# Antibody Fv variants against the head-to-tail stopper

The starting design was an antibody Fv that sat against the head-to-tail stopper mainly through its heavy-chain CDR-H2.

Target: MSTIPGWLLRHTVTIEAYIGDSAYSPLYAAPVTARAFVEEKVRTVRNRDGEEVVSSTTVYLLPTQDCPPESRVTTHTGRTASVITSALHDGGGLPTPDHREVTLT

Starting design: VH: QVQLVQSGAEVKKPGSSVKVSCKASGGTDTNSAIHWVRQAPGQGLEYLGYIYLALGIKNYNEKFKGRVTITADKSTSTAYMELSSLRSEDTAVYYCARILDDNEYDDDAYWGQGTMVTVSS VL: DVVMTQSPLSLPVTLGQPASISCRSSQSIVDDDGENNLYWFQQRPGQSPRRLIYKASNRASGVPDRFSGSGSGTDFTLKISRVEAEDVGVYYCMQNLYGLTTFGQGTKLEIK

Structure prediction before any mutation:
């Protein structure tokens, strides 16, 4: 069973996982540090409202790393952005390595 | 089992580009990276960059950023390295390799046969 | 960038005698799992390089047991217990920790 290789995850990000909303603001879990590969690449993705939006950054994570939509992610450059999409890619018997792919605003 | 076979030698003029191919034979395993390394005559090894085939993730040595482009075609199990704005100091043997696998037990680290690129006027 | 420095750069050795090559990194190359991301390659005259040692101390398949690697952090050593004629060539250390892969300058081993 293959997982995205550790040597590929050369960056460090901080993730504040979205856990819901209060009456006044979003609620986040405590920050965690995670190994990642951060790719600065413009993409069009669909947000959870079904709207097409432009993402400037894709983050590749271990498949076990929790990072749901609306989470805050601070990249290795110090930029903080919100998660638009978070997709878990388990291979399901395919040769593609298991990973989580996250797009940021 | 898996072999890396590179395209043939090239003679180029300064200011032009070269594109070297590297075909992996013996399978469709894309869960590895193809690394590119060059060696000028009588000199040491110099790293250019890699492409991780499964996801198309790539990275370049800062020295060559802007001149090197690494791509792959997963359907043919072929990686490519293109170096532009060639200079005489780019004369070297260019290697592709599978040498930096995460699997500490694997025995399939190997190098292509090398492609001589000569830049002369 | 992590700079890898080898010494000596030229190593004449009497056949049957031991040889030792040093490799020093400009910063620690230990990953989060505690593994040393240090590799040794041998390049015989006219050939492509081949991997000798991975993760500082593990011999690759088909590599004779007279080759051994040791060290941690920033200081690493490749040893050949008894040099044979087929060991002539250039030896490179290399690191691959979380970023740009870099090579040492190479050590040319010759039989004197």
């Amino acid at each position: 069973m293959s997982t995205i290789p550790g040597w590929l995850l050369r960056h460090t990000v901080t993730i504040e996982a979205y856990i819901g909303d209060s009456a006044y603001s979003p609620l986040y879990a405590a920050p965690v540090t995670a190994r990642a590969f951060v790719e600065e690449k413009v993409r069009t993705v669909r947000n959870r409202d079904g709207e097409e939006v432009v993402s400037s950054t894709t983050v590749y994570l271990l498949p076990t790393q929790d990072c749901p939509p609306e989470s805050r992610v601070t990249t290795h450059t110090g930029r903080t952005a919100s998660v638009i999409t978070s997709a878990l890619h388990d291979g399901g018997g395919l040769p593609t390595p298991d990973h989580r792919e996250v797009t940021l605003t | 089992q898996v072999q890396l076979v590179q395209s043939g030698a090239e003679v180029k003029k300064p200011g032009s580009s070269v594109k070297v191919s590297c075909k992996a034979s013996g399978g469709t395993d894309t869960n590895s990276a193809i690394h590119w390394v060059r060696q000028a005559p009588g000199q040491g090894l110099e790293y250019l960059g890699y492409i991780y085939l499964a996801l198309g993730i790539k990275n370049y040595n800062e020295k060559f950023k802007g001149r090197v482009t690494i791509t792959a075609d997963k359907s043919t199990s072929t990686a490519y390295m293109e170096l532009s704005s060639l200079r005489s100091e780019d004369t070297a043997v260019y290697y592709c390799a599978r040498i930096l696998d995460d699997n500490e037990y694997d025995d399939d680290a190997y190098w292509g046969q090398g492609t001589m690129v000569t830049v002369s006027s | 960038d992590v700079v890898m420095t080898q010494s000596p750069l030229s190593l004449p050795v009497t056949l049957g005698q031991p040889a030792s090559i040093s490799c020093r990194s400009s910063q620690s190359i230990v990953d989060d799992d505690g593994e040393n991301n240090l590799y040794w390659f041998q390049q015989r005259p006219g050939q492509s390089p081949r991997r000798l040692i991975y993760k500082a101390s593990n011999r690759a398949s088909g590599v004779p047991d007279r080759f051994s690697g040791s060290g941690s952090g920033t200081d690493f050593t490749l040893k050949i217990s008894r040099v044979e004629a087929e060991d002539v060539g250039v030896y490179y250390c290399m690191q691959n920790l979380y970023g740009l892969t870099t090579f040492g300058q190479g050590t040319k081993l010759e039989i004197k």

All complexes were modeled, and all binding outcomes were predicted from them rather than measured. Numbering is sequential along each chain, not by an antibody scheme.

Heavy-chain A33 and Y50 lay against the target's helical W7, and Y50 also reached L8. Heavy-chain Y52, A54, L55 and I57 together covered target P5, L8, F37, Y60, P97 and H99. Light-chain D32 formed a salt bridge with target R35, while light-chain Y98 rested on target R10 and R35. Each design was made from the best one so far, called the parent.

## Heavy-chain D102W + light-chain D32Y

Heavy-chain D102, in CDR-H3, had no stable contact, and light-chain D32, in CDR-L1, paired with target R35. With both edits, predicted affinity held steady, and the parent stayed.

Heavy-chain W102 found no partner, while light-chain Y32 leaned on target R35. Ring packing may have compensated for the lost salt bridge.

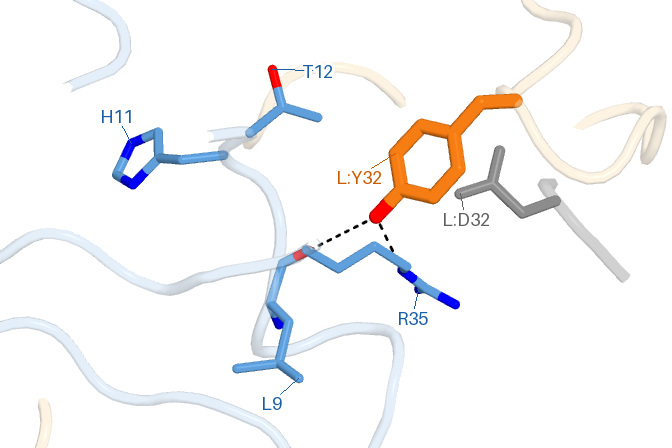
Light-chain D32Y, with the old side chain gray, the new one orange, and target L9, H11, T12 and R35 blue. Here and below, any dashes link polar atoms that lie close in one sampled model; the discussion ignores those that don't recur across predictions.

## Heavy-chain E104P

Proline replaced a CDR-H3 glutamate that had no lasting hold on the target. The predicted outcome for binding was an improvement, and this design became the parent.

P104 settled against target S2. Elsewhere, heavy-chain N31 hydrogen-bonded to the backbone of target P95, and heavy-chain L55 and L100 met target I4 and W7, respectively. Proline restricts the backbone, so it may have favored a loop shape that seated the whole interface better.

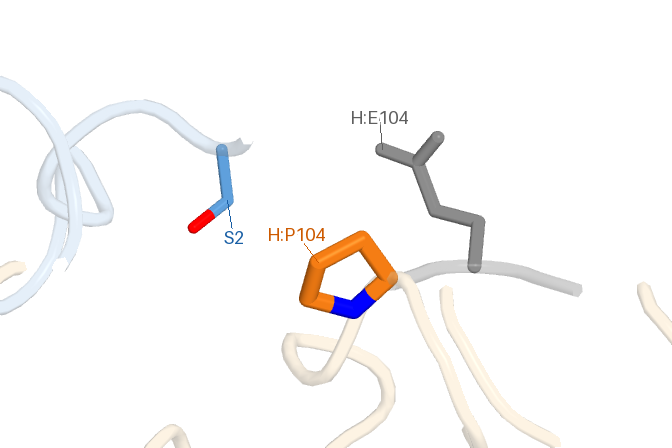
Heavy-chain E104P beside target S2, with the old binder laid onto the new pose.

## Light-chain G99R

G99, in CDR-L3, shared a backbone-to-backbone hydrogen bond with target W7. In summary, G99R was a large predicted setback, and it was dropped.

The variant could not be placed reliably on the target. Such a close backbone approach probably left little room for arginine, or required a conformation that glycine adopts more easily.

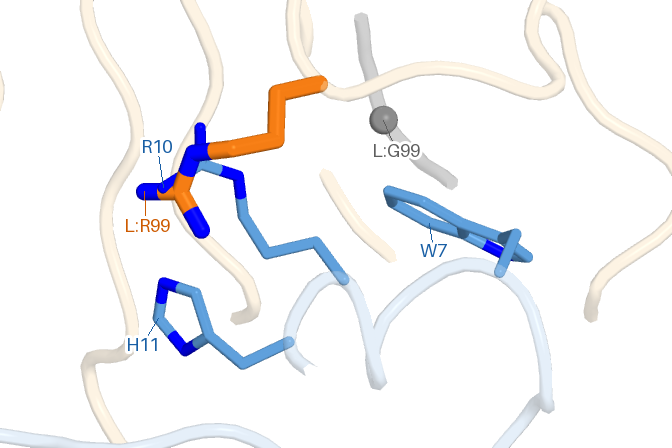
Light-chain G99R laid onto the parent's pose, near target W7, R10 and H11.

## Heavy-chain D102W

In this parent, D102 touched target P5 and W7 and hydrogen-bonded to the latter. The computed verdict on D102W was destabilizing for binding, so the parent was kept.

W102 made no stable contact. Heavy-chain D101 took over the bond to target W7, but contacts with target P95, I4 and R10 disappeared. The same edit had been tolerated in the earlier pair, perhaps because the aspartate was not yet engaged.

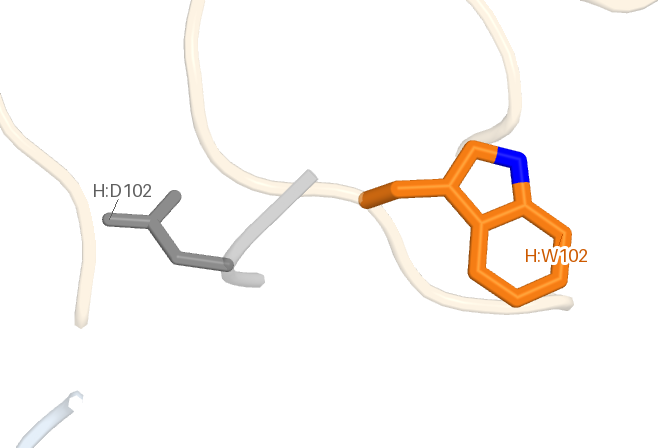
Heavy-chain D102W, with the old binder laid onto the new pose.

## Heavy-chain A33L + H35M

In CDR-H1, A33 sat against target W7, which H35 only grazed. Given these edits, predicted binding dropped sharply, and neither was retained.

L33 still met target W7, whereas M35 had no steady contact. Heavy-chain Y50, N59 and P104 lost target W7, R10 and S2, respectively. The larger leucine may have crowded the tryptophan, although neither edit was tested alone.

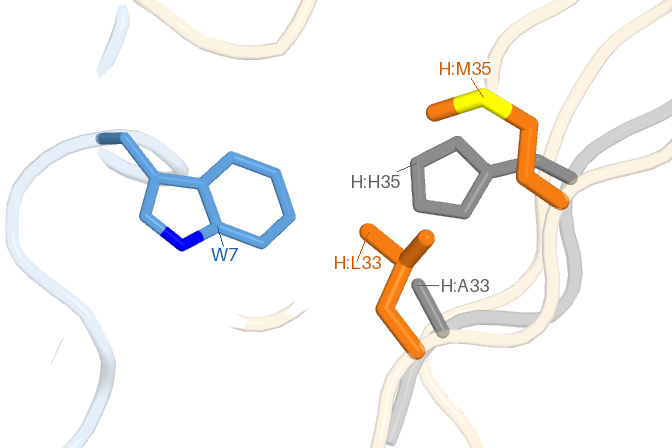
Heavy-chain A33L + H35M around target W7.

## Heavy-chain T30V

T30, in CDR-H1, had no persistent target contact. Relative to the parent, T30V made an equivalent predicted binder and was not carried forward.

V30 merely brushed target P95. A similarly sized side chain at the rim probably changed too little to matter.

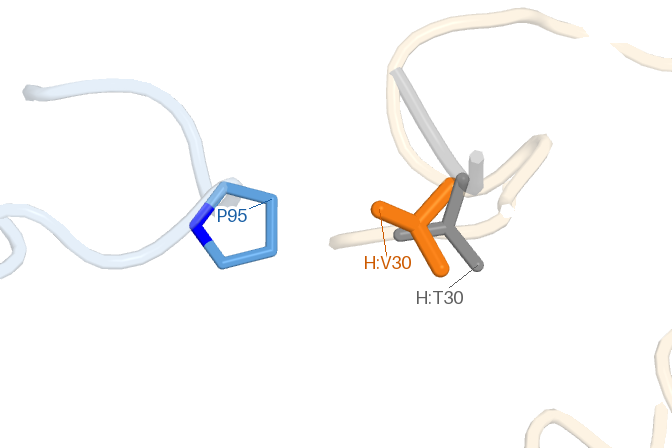
Heavy-chain T30V near target P95.

## Heavy-chain Y50A

The ring of Y50, in CDR-H2, lay across target W7 and L8. When it was trimmed to alanine, predicted affinity fell, and the parent stood.

A50 scarcely reached target W7, and heavy-chain D102 lost its packing there. A new hydrogen bond from heavy-chain N59 to target R10 apparently could not replace the ring's hydrophobic coverage.

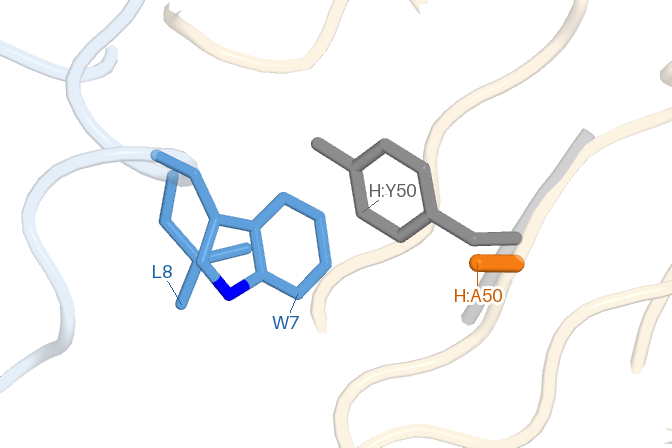
Heavy-chain Y50A with target W7 and L8.

## Heavy-chain P104Y + light-chain I29V

Heavy-chain P104 rested on target S2, while light-chain I29, in CDR-L1, had no stable contact. The predicted outcome of changing both was a decline, so the pair was discarded.

Neither new residue engaged the target, and heavy-chain L55 lost target I4, though heavy-chain N59 gained a hydrogen bond to target R10. Losing proline was the likelier cause, given its earlier benefit, but I29V could have contributed.

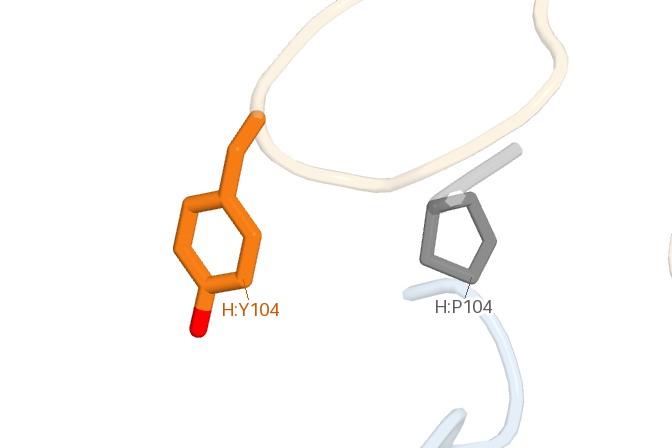
Heavy-chain P104Y, with the old binder laid onto the new pose.

## Heavy-chain I57L

I57, in CDR-H2, occupied a hydrophobic patch formed by target L8, F37 and Y60. I57L amounted to a predicted improvement, and this design became the parent.

L57 touched the same residues, while heavy-chain N31 moved its hydrogen bond from the backbone of target P95 to target S2. Leucine branches farther from the backbone and may have fitted the patch better, though the contacts alone did not explain the gain.

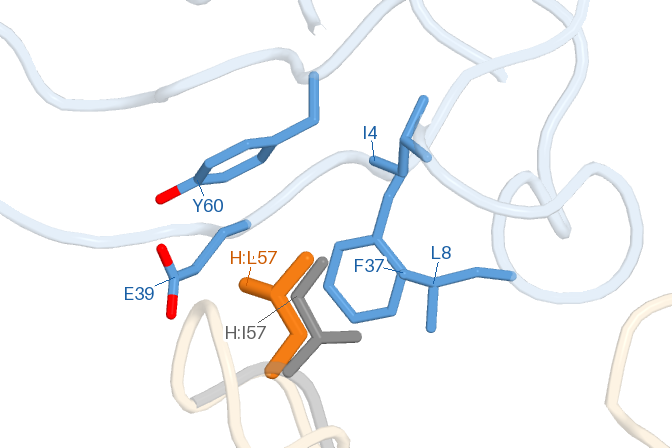
Heavy-chain I57L among target I4, L8, F37, E39 and Y60.

## Heavy-chain Y50L

Y50 still covered target W7 and L8. The computed verdict on Y50L was strongly destabilizing for binding, and tyrosine was kept.

L50 only skimmed target W7 and R10, although heavy-chain L55 gained target P97. Together with the alanine result, this suggested that the site needed a broad aromatic face and that hydrophobicity alone was insufficient.

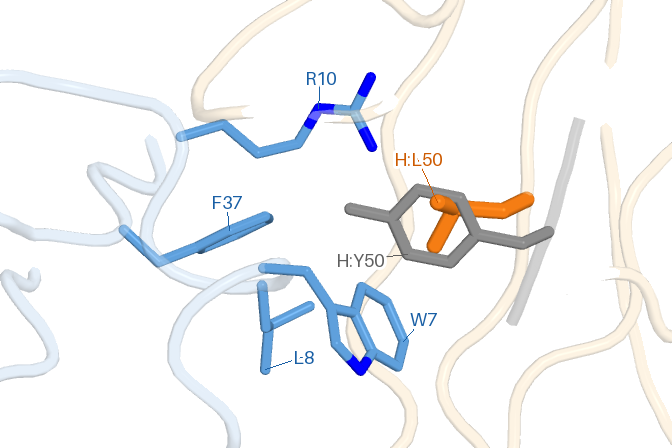
Heavy-chain Y50L near target W7, L8, R10 and F37.

## Heavy-chain K58R

K58, in CDR-H2, made glancing contact with target F37. Given K58R, predicted binding stayed level, leaving the parent unchanged.

R58 kept both the positive charge and the marginal contact, which probably explained the tolerance.

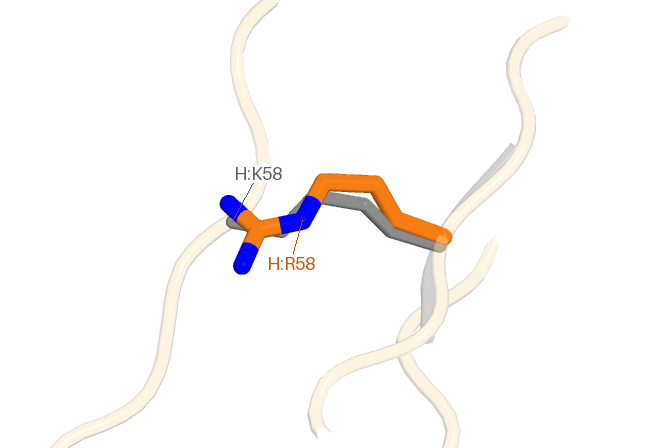
Close-up of heavy-chain K58R.

## Heavy-chain Y50I + L57H

Y50 lay on target W7 and L8, and L57 on target L8, F37 and Y60. Relative to the parent, the pair made a far poorer predicted binder and was set aside.

No reliable pose emerged, so the new contacts were unknown. Removing the tyrosine ring, placing polar histidine on a hydrophobic patch, or both could have been responsible.

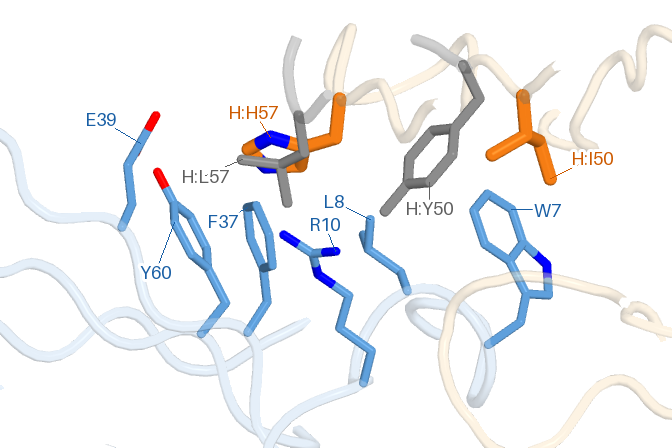
Heavy-chain Y50I + L57H with target W7, L8, R10, F37, E39 and Y60.

## Heavy-chain L57I + L100M

L57 covered target L8, F37 and Y60, while L100, in CDR-H3, pressed against target W7. Together, the edits were a large predicted setback, and both leucines stayed.

I57 kept target F37 and Y60 but lost L8, and M100 still met target W7. Undoing I57L probably accounted for part of the loss. The more flexible methionine may have added to it, but was not tested alone.

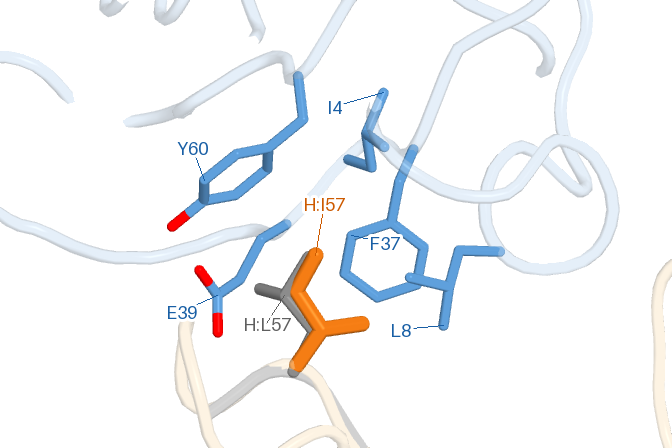
Heavy-chain L57I among target I4, L8, F37, E39 and Y60.

## Heavy-chain S32Y + light-chain L100D

Heavy-chain S32, in CDR-H1, had no steady contact, and light-chain L100, in CDR-L3, just grazed target R10. The predicted outcome for binding was an improvement, and both edits entered the parent.

Light-chain D100 formed a salt bridge with target R10, and heavy-chain L55 gained target P97. Heavy-chain Y32 remained unengaged. Pairing an acid with the arginine was the most plausible benefit, although an indirect effect of the tyrosine could not be excluded.

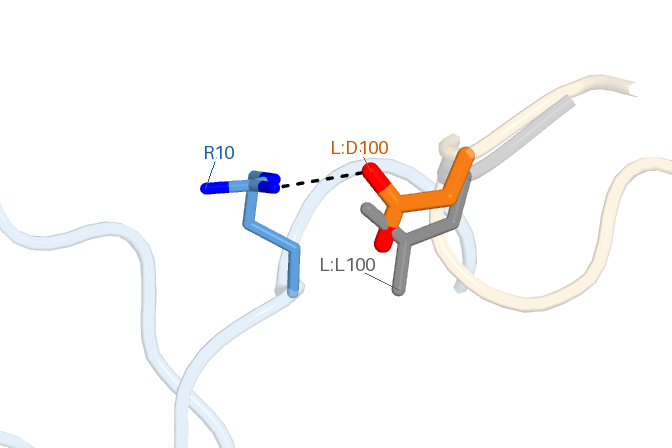
Light-chain L100D beside target R10.

## Heavy-chain K58N + light-chain Y98W

Heavy-chain K58 brushed target F37, while light-chain Y98, in CDR-L3, lay against target W7, R10 and R35. In sum, the pair was predicted to be neutral, and the parent was retained.

Heavy-chain N58 stayed marginal. Light-chain W98 kept the tyrosine's partners and added target G6, suggesting that either aromatic ring could serve.

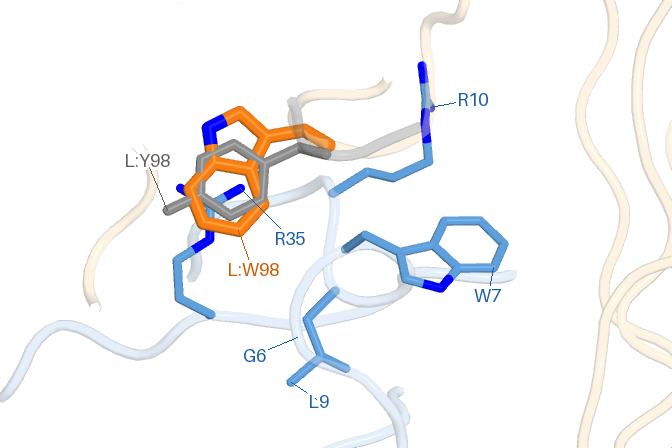
Light-chain Y98W with target G6, W7, L9, R10 and R35.

## Heavy-chain S32Y + I57L + E104P + light-chain L100D

The best design carried these four edits. It had a confidently modeled interface and was predicted to bind far better than the start.

Final design: VH: QVQLVQSGAEVKKPGSSVKVSCKASGGTDTNYAIHWVRQAPGQGLEYLGYIYLALGLKNYNEKFKGRVTITADKSTSTAYMELSSLRSEDTAVYYCARILDDNPYDDDAYWGQGTMVTVSS VL: DVVMTQSPLSLPVTLGQPASISCRSSQSIVDDDGENNLYWFQQRPGQSPRRLIYKASNRASGVPDRFSGSGSGTDFTLKISRVEAEDVGVYYCMQNLYGDTTFGQGTKLEIK

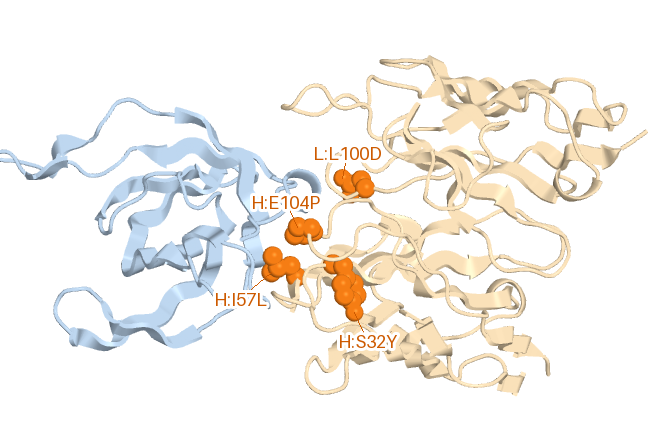
The final complex, with the target pale blue, the binder pale orange and side chains that differ from the start as orange spheres.

## What the target wants from a binder

The predictions favored surrounding target W7 with an aromatic ring at heavy-chain 50 and a hydrogen-bonding aspartate at heavy-chain 102. On weaker evidence from paired edits, they also favored keeping heavy-chain A33, H35 and L100. Leucine at heavy-chain 57 suited the target's L8, F37 and Y60 patch, and proline suited heavy-chain 104, beside target S2.

The favored designs met target R10 and R35 with an aromatic residue at light-chain 98, and the best added an acid at light-chain 100 facing R10. Heavy-chain 30 and 58 tolerated the substitutions tried.

The predictions argued against replacing heavy-chain Y50 with an aliphatic residue, putting a bulky side chain in place of light-chain G99 or an engaged heavy-chain D102, and probably against crowding target W7 from CDR-H1.